Interviewer: The target is an SseB-like protein of the type III secretion system, from Pseudonocardiaceae: MTGTREPISAEDALRRFPELGALVALRDRQWRFHLLTEDDELVAVAATNTEERYTDAVFVFDQHHVLANRLVEDGVVWMKDGSDLVEVVNDLLSLPAPGEPGAPNLVIRPTSLWIP

The starting design is a 68-residue minibinder: MKKYLTKEEVLEEVERRKGKEAREYLEAIFDRFDPSEKTMVSLDDPKDLGIFAANPEVREFILKKFKQ

A model of the two together, with the target as the first chain:
Amino acid sequence: MTGTREPISAEDALRRFPELGALVALRDRQWRFHLLTEDDELVAVAATNTEERYTDAVFVFDQHHVLANRLVEDGVVWMKDGSDLVEVVNDLLSLPAPGEPGAPNLVIRPTSLWIP
Amino acid sequence: MKKYLTKEEVLEEVERRKGKEAREYLEAIFDRFDPSEKTMVSLDDPKDLGIFAANPEVREFILKKFKQ
């Protein structure tokens, strides 16, 4: 039976959109999810996690446009945008915590001039 | 105090603005995570976005990404 009006099951959703497994991982880590709007229009679905000294966020604008960043009290210390949700989330989750070797300290601003 | 939208209201608006494929992707996210269970967060009101809303560079980047 095709064309059913039932909500997509969890199995069907992950089959159609396997990259959503990255969001399942964030939910399993107790990240909070939000709807971001501007002028009553949906801009993105965001997931956030606040640690003691930093806040991580992942923004999903659509299937091919995602952004992740890490913020400390006065600034962004890491940012990555891309079209691969799994890659962006994995890179964020692999960042060393503040004070550890390799911890990001300055945002490299991605060029948003052109995305094919 | 904050406006609450139903899941269907959000999905209808996405379909109108971005098409059926965008709606289907968001619908899959909603079936796994229900962001509308929480208050809607407005980029026009930095208090709603917490720490990342308080950083003007991040807010500006998000707005540019959405407009492109």

Where do they meet?

Designer: Every structure and outcome here is a prediction, with no binding measurements behind it. A short binder strand pairs with the target's strand at Leu35 and Thr37. The binder's second helix covers a hydrophobic patch around target Phe17, Leu20 and Leu23, while its third lies across target Phe59, Phe61 and Leu67. An acidic stretch of the target, Glu38 to Glu41, borders the site.

Interviewer: Take the start as the working design. What happens with A28K and F30E together?

Designer: In the second helix, Ala28 rests against target Phe17 and Phe30 against target Leu35. The calculation disfavors this mutant, so both swaps are dropped. It yields no reliable bound arrangement from which to read contacts. Charges probably suit these nonpolar surfaces poorly, but neither swap can be blamed alone.

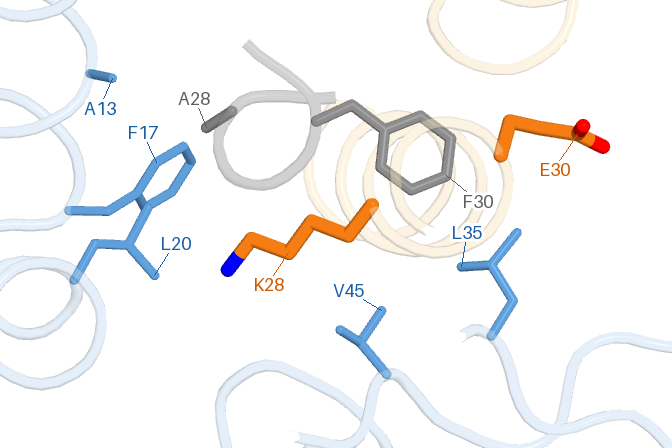
A28K and F30E are laid onto the earlier pose near target Phe17 and Leu35, with old side chains gray, new ones orange and target residues blue. Throughout, dashed lines are the polar contacts of just the one model drawn; only those that persist from model to model count as bonds in the text.

Interviewer: What about K38F?

Designer: Lys38, in the loop before the binder's strand, only grazes target Phe33. The swap is predicted to boost binding greatly and enters the working design. Phe38 nestles against target Phe33, His34, Leu35 and Val45, probably burying surface that lysine leaves uncovered. Nearby, binder Glu37 gains a salt bridge to target Arg27, and binder Thr39 a hydrogen bond to target His34.

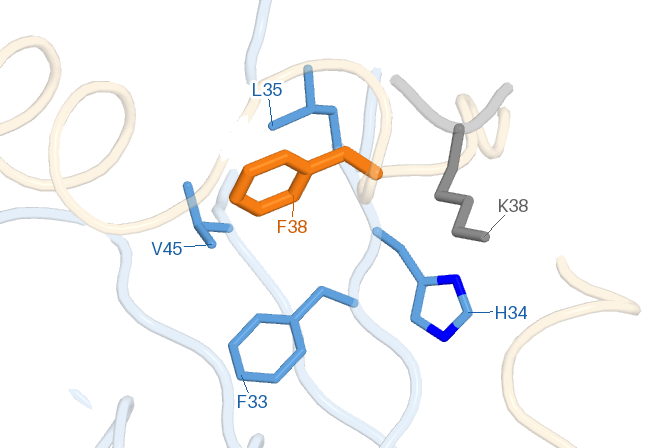
K38F is shown among target Phe33, His34, Leu35 and Val45, with the old binder laid onto the new pose.

Interviewer: And L63M with F66M, in the third helix?

Designer: Leu63 touches target Glu38, and Phe66 touches target Glu41, Val43 and Phe61. Predicted binding is about the same, and the working design stands. Met63 hardly reaches Glu38, while Met66 retains Val43 and Phe61, so flexible nonpolar side chains seem adequate here.

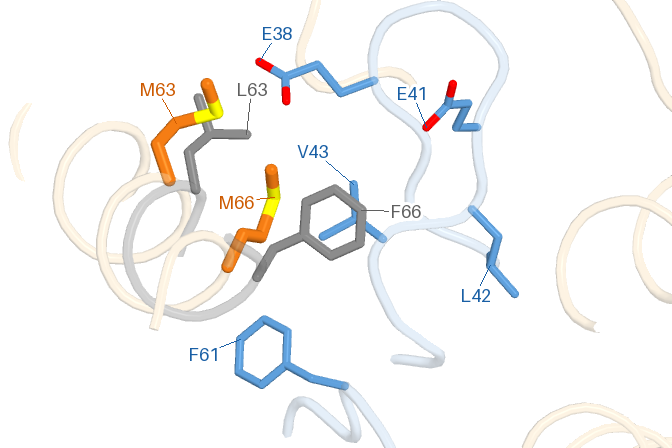
L63M and F66M appear beside target Glu38, Glu41, Val43 and Phe61.

Interviewer: How does R32I fare?

Designer: Arg32, in the second helix, contacts target Ala10, Leu14 and Val24, with its positive charge close to target Arg27. This swap is favored by the calculation and carried forward. Ile32 fits against target Ala10, Ala13, Leu14 and Leu20, and its backbone hydrogen-bonds to Arg27. The likely benefit is less repulsion together with a better match to a greasy patch.

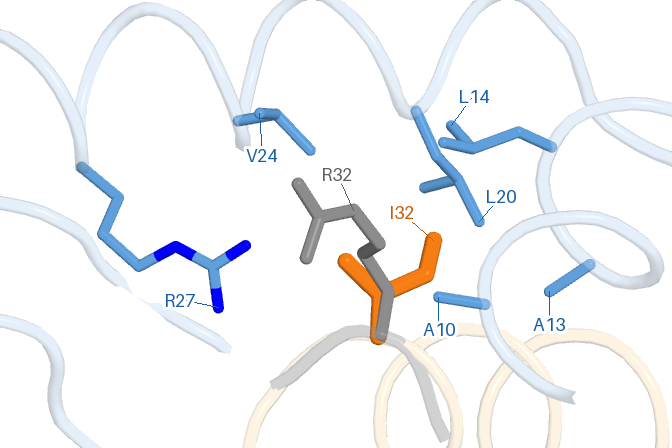
R32I is shown with target Ala10, Ala13, Leu14, Leu20 and Arg27.

Interviewer: With Phe38 and Ile32 in place, what does D44Y do?

Designer: Asp44, in the loop after the strand, sits near the like charges of target Glu38 and Asp39, touching the former and hydrogen-bonding to the latter's backbone. The calculation has no real preference, so aspartate stays. Tyr44 touches and hydrogen-bonds to Glu38. Relief from repulsion may be offset by losing the backbone bond.

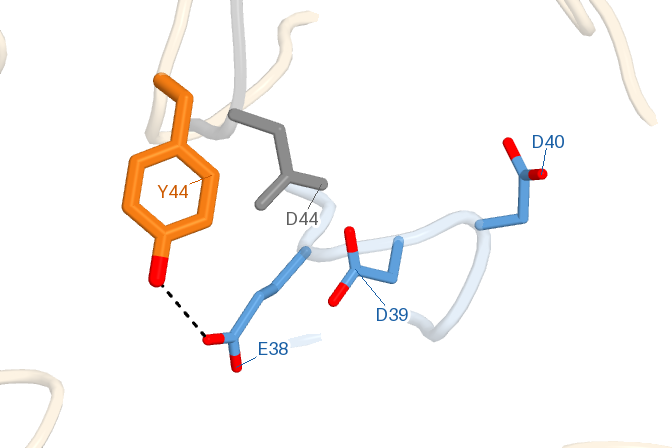
D44Y appears next to target Glu38, Asp39 and Asp40.

Interviewer: What about I32W?

Designer: Ile32 covers target Ala10, Ala13, Leu14 and Leu20. Tryptophan is predicted to diminish binding, and isoleucine remains. Trp32 keeps Ala10, Leu14 and the bond to target Arg27, but trades Ala13 and Leu20 for Val24. Arginine has the same packing partners, which suggests that long or bulky side chains settle less well here than a compact one.

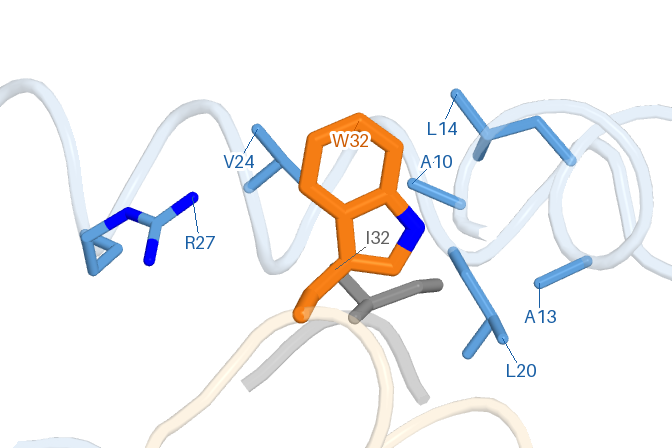
I32W is shown among target Ala10, Ala13, Leu14, Leu20 and Val24.

Interviewer: And E37I?

Designer: Glu37 makes the loop's salt bridge to target Arg27. Replacing it leaves predicted binding essentially level, so the swap is not kept. Ile37 leans on target Phe33 instead, perhaps exchanging a charge pair for nonpolar contact of similar worth.

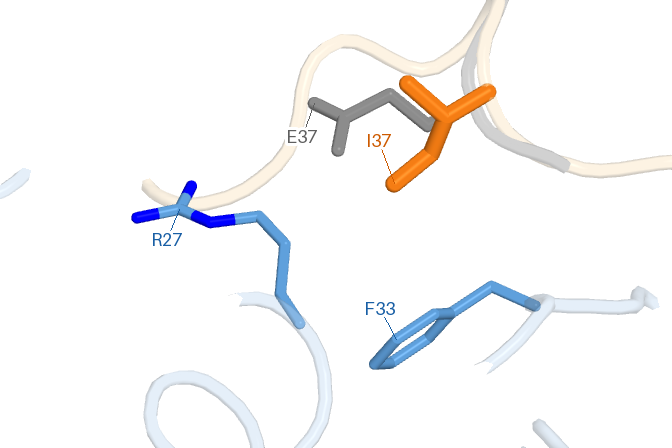
E37I appears with target Arg27 and Phe33.

Interviewer: What happens with F30M?

Designer: Phe30 lies against target Leu35. The mutant is disfavored by the calculation, and the working design keeps its ring. Met30 makes no lasting contact with the target, and binder Arg17 loses a hydrogen bond to the backbone of target Leu42. Being hydrophobic is apparently not enough: the ring's shape probably matters too.

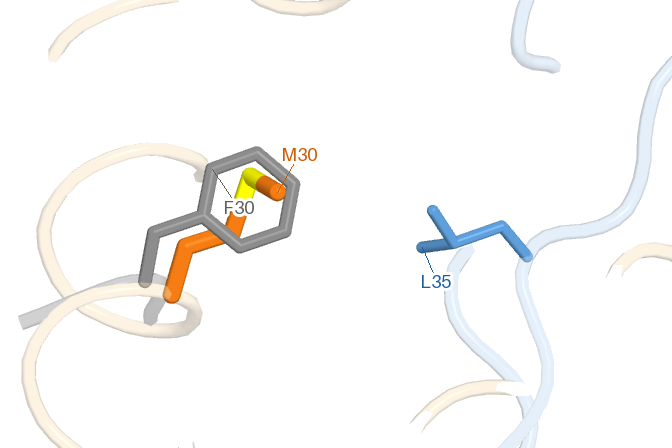
F30M is shown beside target Leu35.

Interviewer: How about Y25F?

Designer: Tyr25, in the second helix, touches target Phe17, Glu19, Leu20, Asp62 and Gln63, and hydrogen-bonds to Glu19. The two versions come out about even in the calculation, so tyrosine stays. Phe25 loses the hydrogen bond but keeps those neighbors and adds target Val60. The hydroxyl looks dispensable.

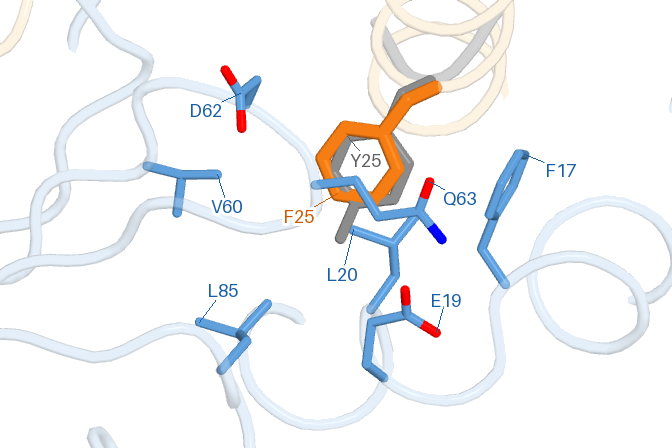
Y25F appears among target Phe17, Glu19, Leu20, Val60, Asp62 and Gln63.

Interviewer: What does F38Q do?

Designer: Phe38 sits against target Phe33, His34, Leu35 and Val45. This swap is predicted to diminish binding and is set aside. Gln38 finds no stable partner on the target. With both lysine and glutamine trailing phenylalanine, the site seems to need a broad nonpolar surface.

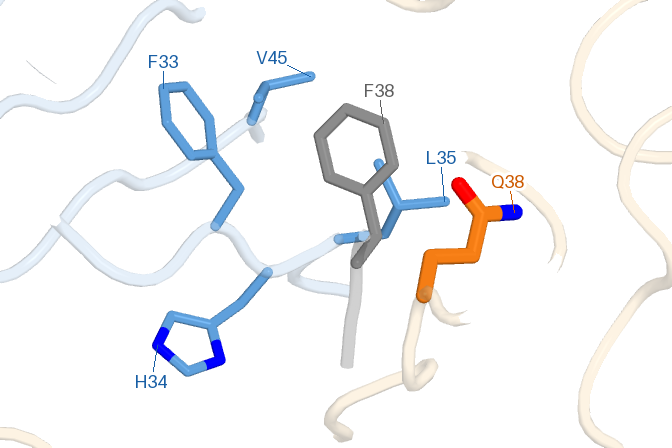
F38Q is shown with target Phe33, His34, Leu35 and Val45.

Interviewer: And V41I combined with F61Y?

Designer: Val41, on the strand, touches target His34 and Leu36 and forms backbone hydrogen bonds with Leu35 and Thr37. Binder Phe61, in the third helix, meets target Leu67, Met79, Pro110 and Trp114. Little changes in predicted binding, and the pair is not adopted. Ile41 preserves valine's contacts, as one might expect when pairing runs through the backbone. Tyr61 gives up Pro110 and Trp114 but hydrogen-bonds to target Asp81, possibly an even trade.

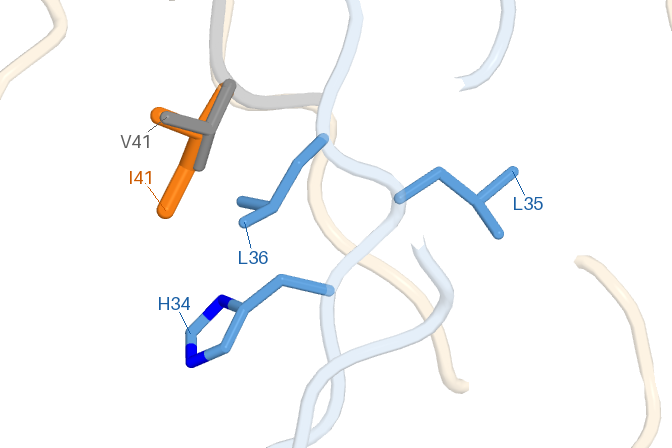
V41I appears alongside target His34, Leu35 and Leu36.

Interviewer: What if D44Y comes with F61N?

Designer: Asp44 again starts beside target Glu38 and Asp39, and binder Phe61 on the patch around target Leu67. The calculation rates this mutant about equal to the working design, which stays. Tyr44 hydrogen-bonds to Glu38, while Asn61 retains only target Met79. The contacts do not explain why losing so much packing costs so little.

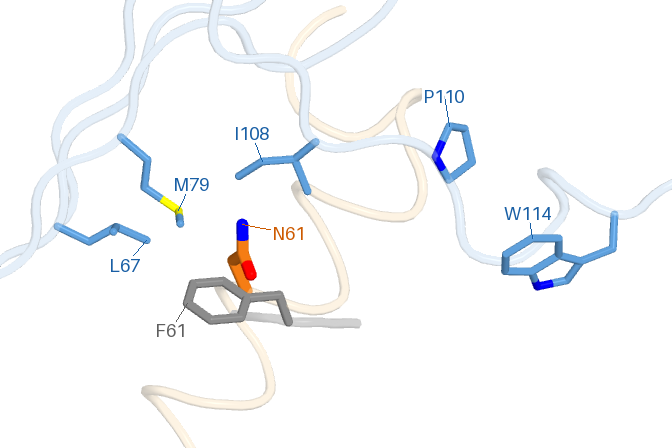
F61N is shown near target Leu67, Met79, Pro110 and Trp114.

Interviewer: What about N55H?

Designer: Asn55, in the loop before the third helix, touches target Leu71. The predicted effect is neutral, so asparagine remains. His55 touches the same leucine, and its ring apparently adds nothing useful.

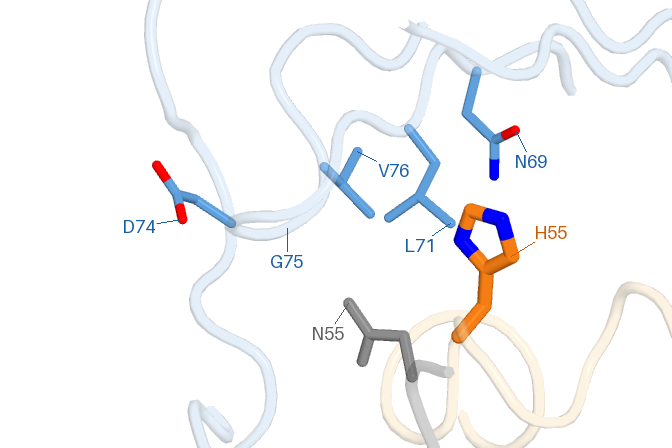
N55H appears near target Asn69, Leu71 and Val76.

Interviewer: And D31E?

Designer: Asp31, in the second helix, rests against target Ser9. Computed binding holds steady, and the swap is left out. Glu31 has the same charge and the same partner, so the extra length seems unimportant.

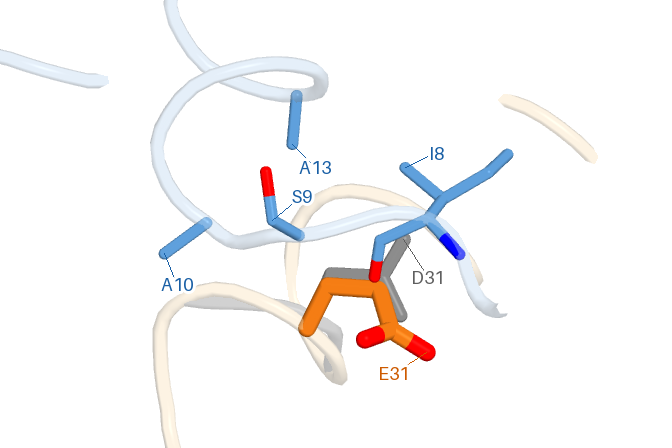
D31E is shown with target Ile8, Ser9, Ala10 and Ala13.

Interviewer: How does Y25N compare?

Designer: Tyr25 spans target Phe17, Glu19, Leu20, Asp62 and Gln63. The calculation neither favors nor disfavors asparagine, and tyrosine is retained. Asn25 keeps just Phe17 and Gln63, but binder Lys18 now reaches target Asp62 and binder Glu21 reaches target Gln63. Those neighbors may compensate for the missing ring.

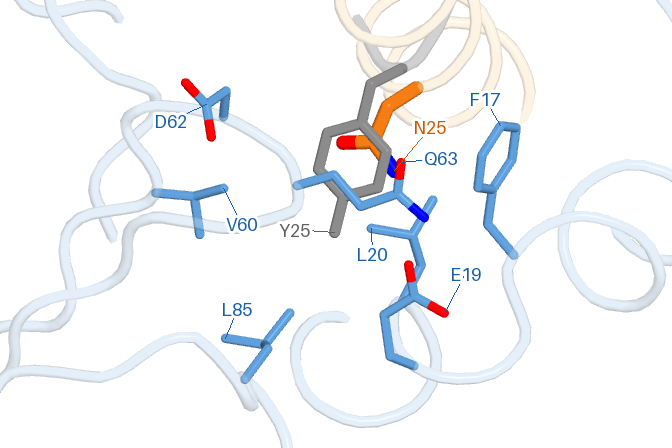
Y25N appears among target Phe17, Glu19, Leu20, Asp62 and Gln63.

Interviewer: What happens with P46Y?

Designer: Pro46 is a loop residue with no consistent target contact. Predicted binding scarcely moves, leaving the working design as it is. Tyr46 also finds no partner, probably because it lies too far from the target.

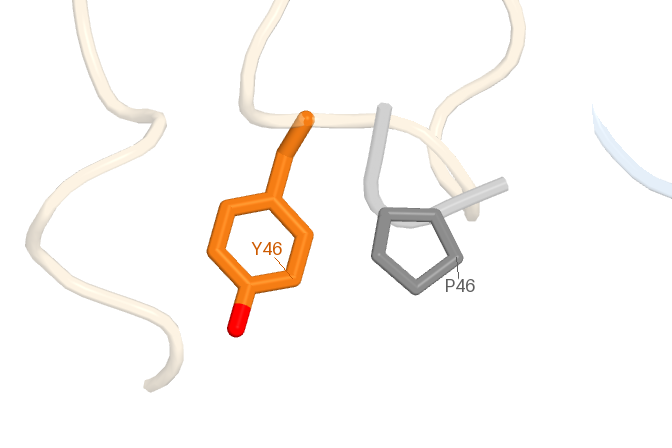
P46Y is shown with the old binder laid onto the new pose and no target residue close enough to draw.

Interviewer: And M40Q together with F61Y?

Designer: Met40, on the strand, touches target Leu35, and binder Phe61 contacts target Leu67, Met79, Pro110 and Trp114. The pair is predicted to boost binding, and both swaps are kept. Gln40 still touches Leu35, while Tyr61 lies against Leu67 and hydrogen-bonds to target Asp81. Elsewhere, binder Leu5 reaches target Asp40, and binder Glu13 bonds to the backbone of target Leu42. The Asp81 bond may help, but it also forms in the neutral mutant with V41I. Since M40Q never appears alone, neither swap can take the credit.

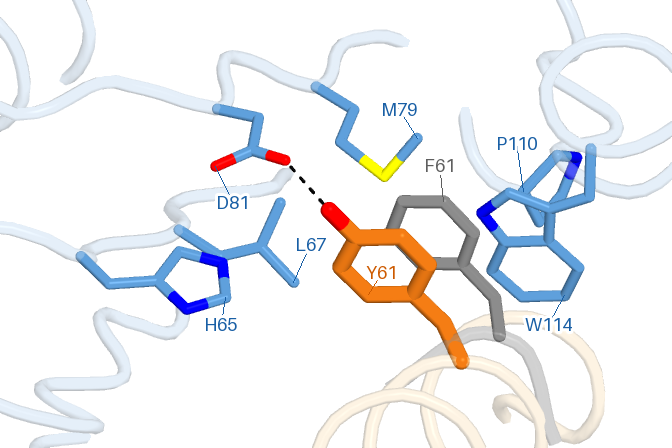
F61Y appears with target Leu67, Met79, Asp81, Pro110 and Trp114.

Interviewer: Which design ranks highest overall?

Designer: The one carrying R32I, K38F, M40Q and F61Y. The calculation strongly favors it over the start and models its interface with confidence. Its sequence is: MKKYLTKEEVLEEVERRKGKEAREYLEAIFDIFDPSEFTQVSLDDPKDLGIFAANPEVREYILKKFKQ

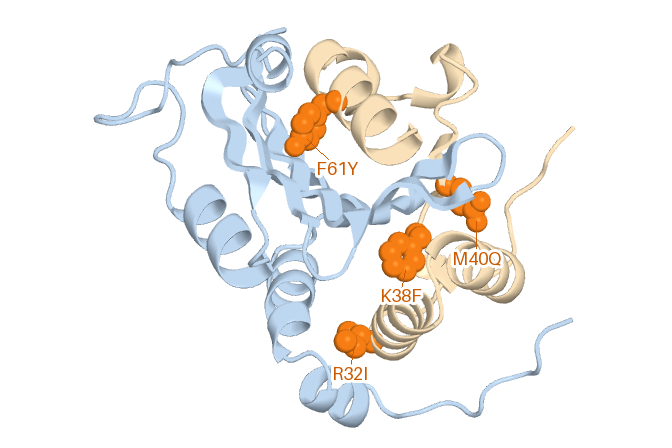
The whole final complex shows the target in pale blue and the binder in pale orange, with side chains that differ from the start as orange spheres.

Interviewer: So what does this target want from a binder?

Designer: The predictions favor a strand paired with target Phe33 to Thr37, flanked by well-shaped hydrophobic side chains. On the binder, that means phenylalanine at 38 for the patch around target Phe33 and Val45, phenylalanine at 30 for target Leu35, and a compact isoleucine at 32 for target Ala13, Leu14 and Leu20. Gln40 and Tyr61 are favored as a pair, with the tyrosine reaching target Asp81.

Binder positions 25, 31, 37, 41, 44, 46, 55, 63 and 66 tolerate the replacements considered without a clear predicted gain, so many contacts do not by themselves make a residue essential. The predictions argue against polar side chains at 38, a positive charge or an oversized ring at 32, and giving up the aromatic ring at 30.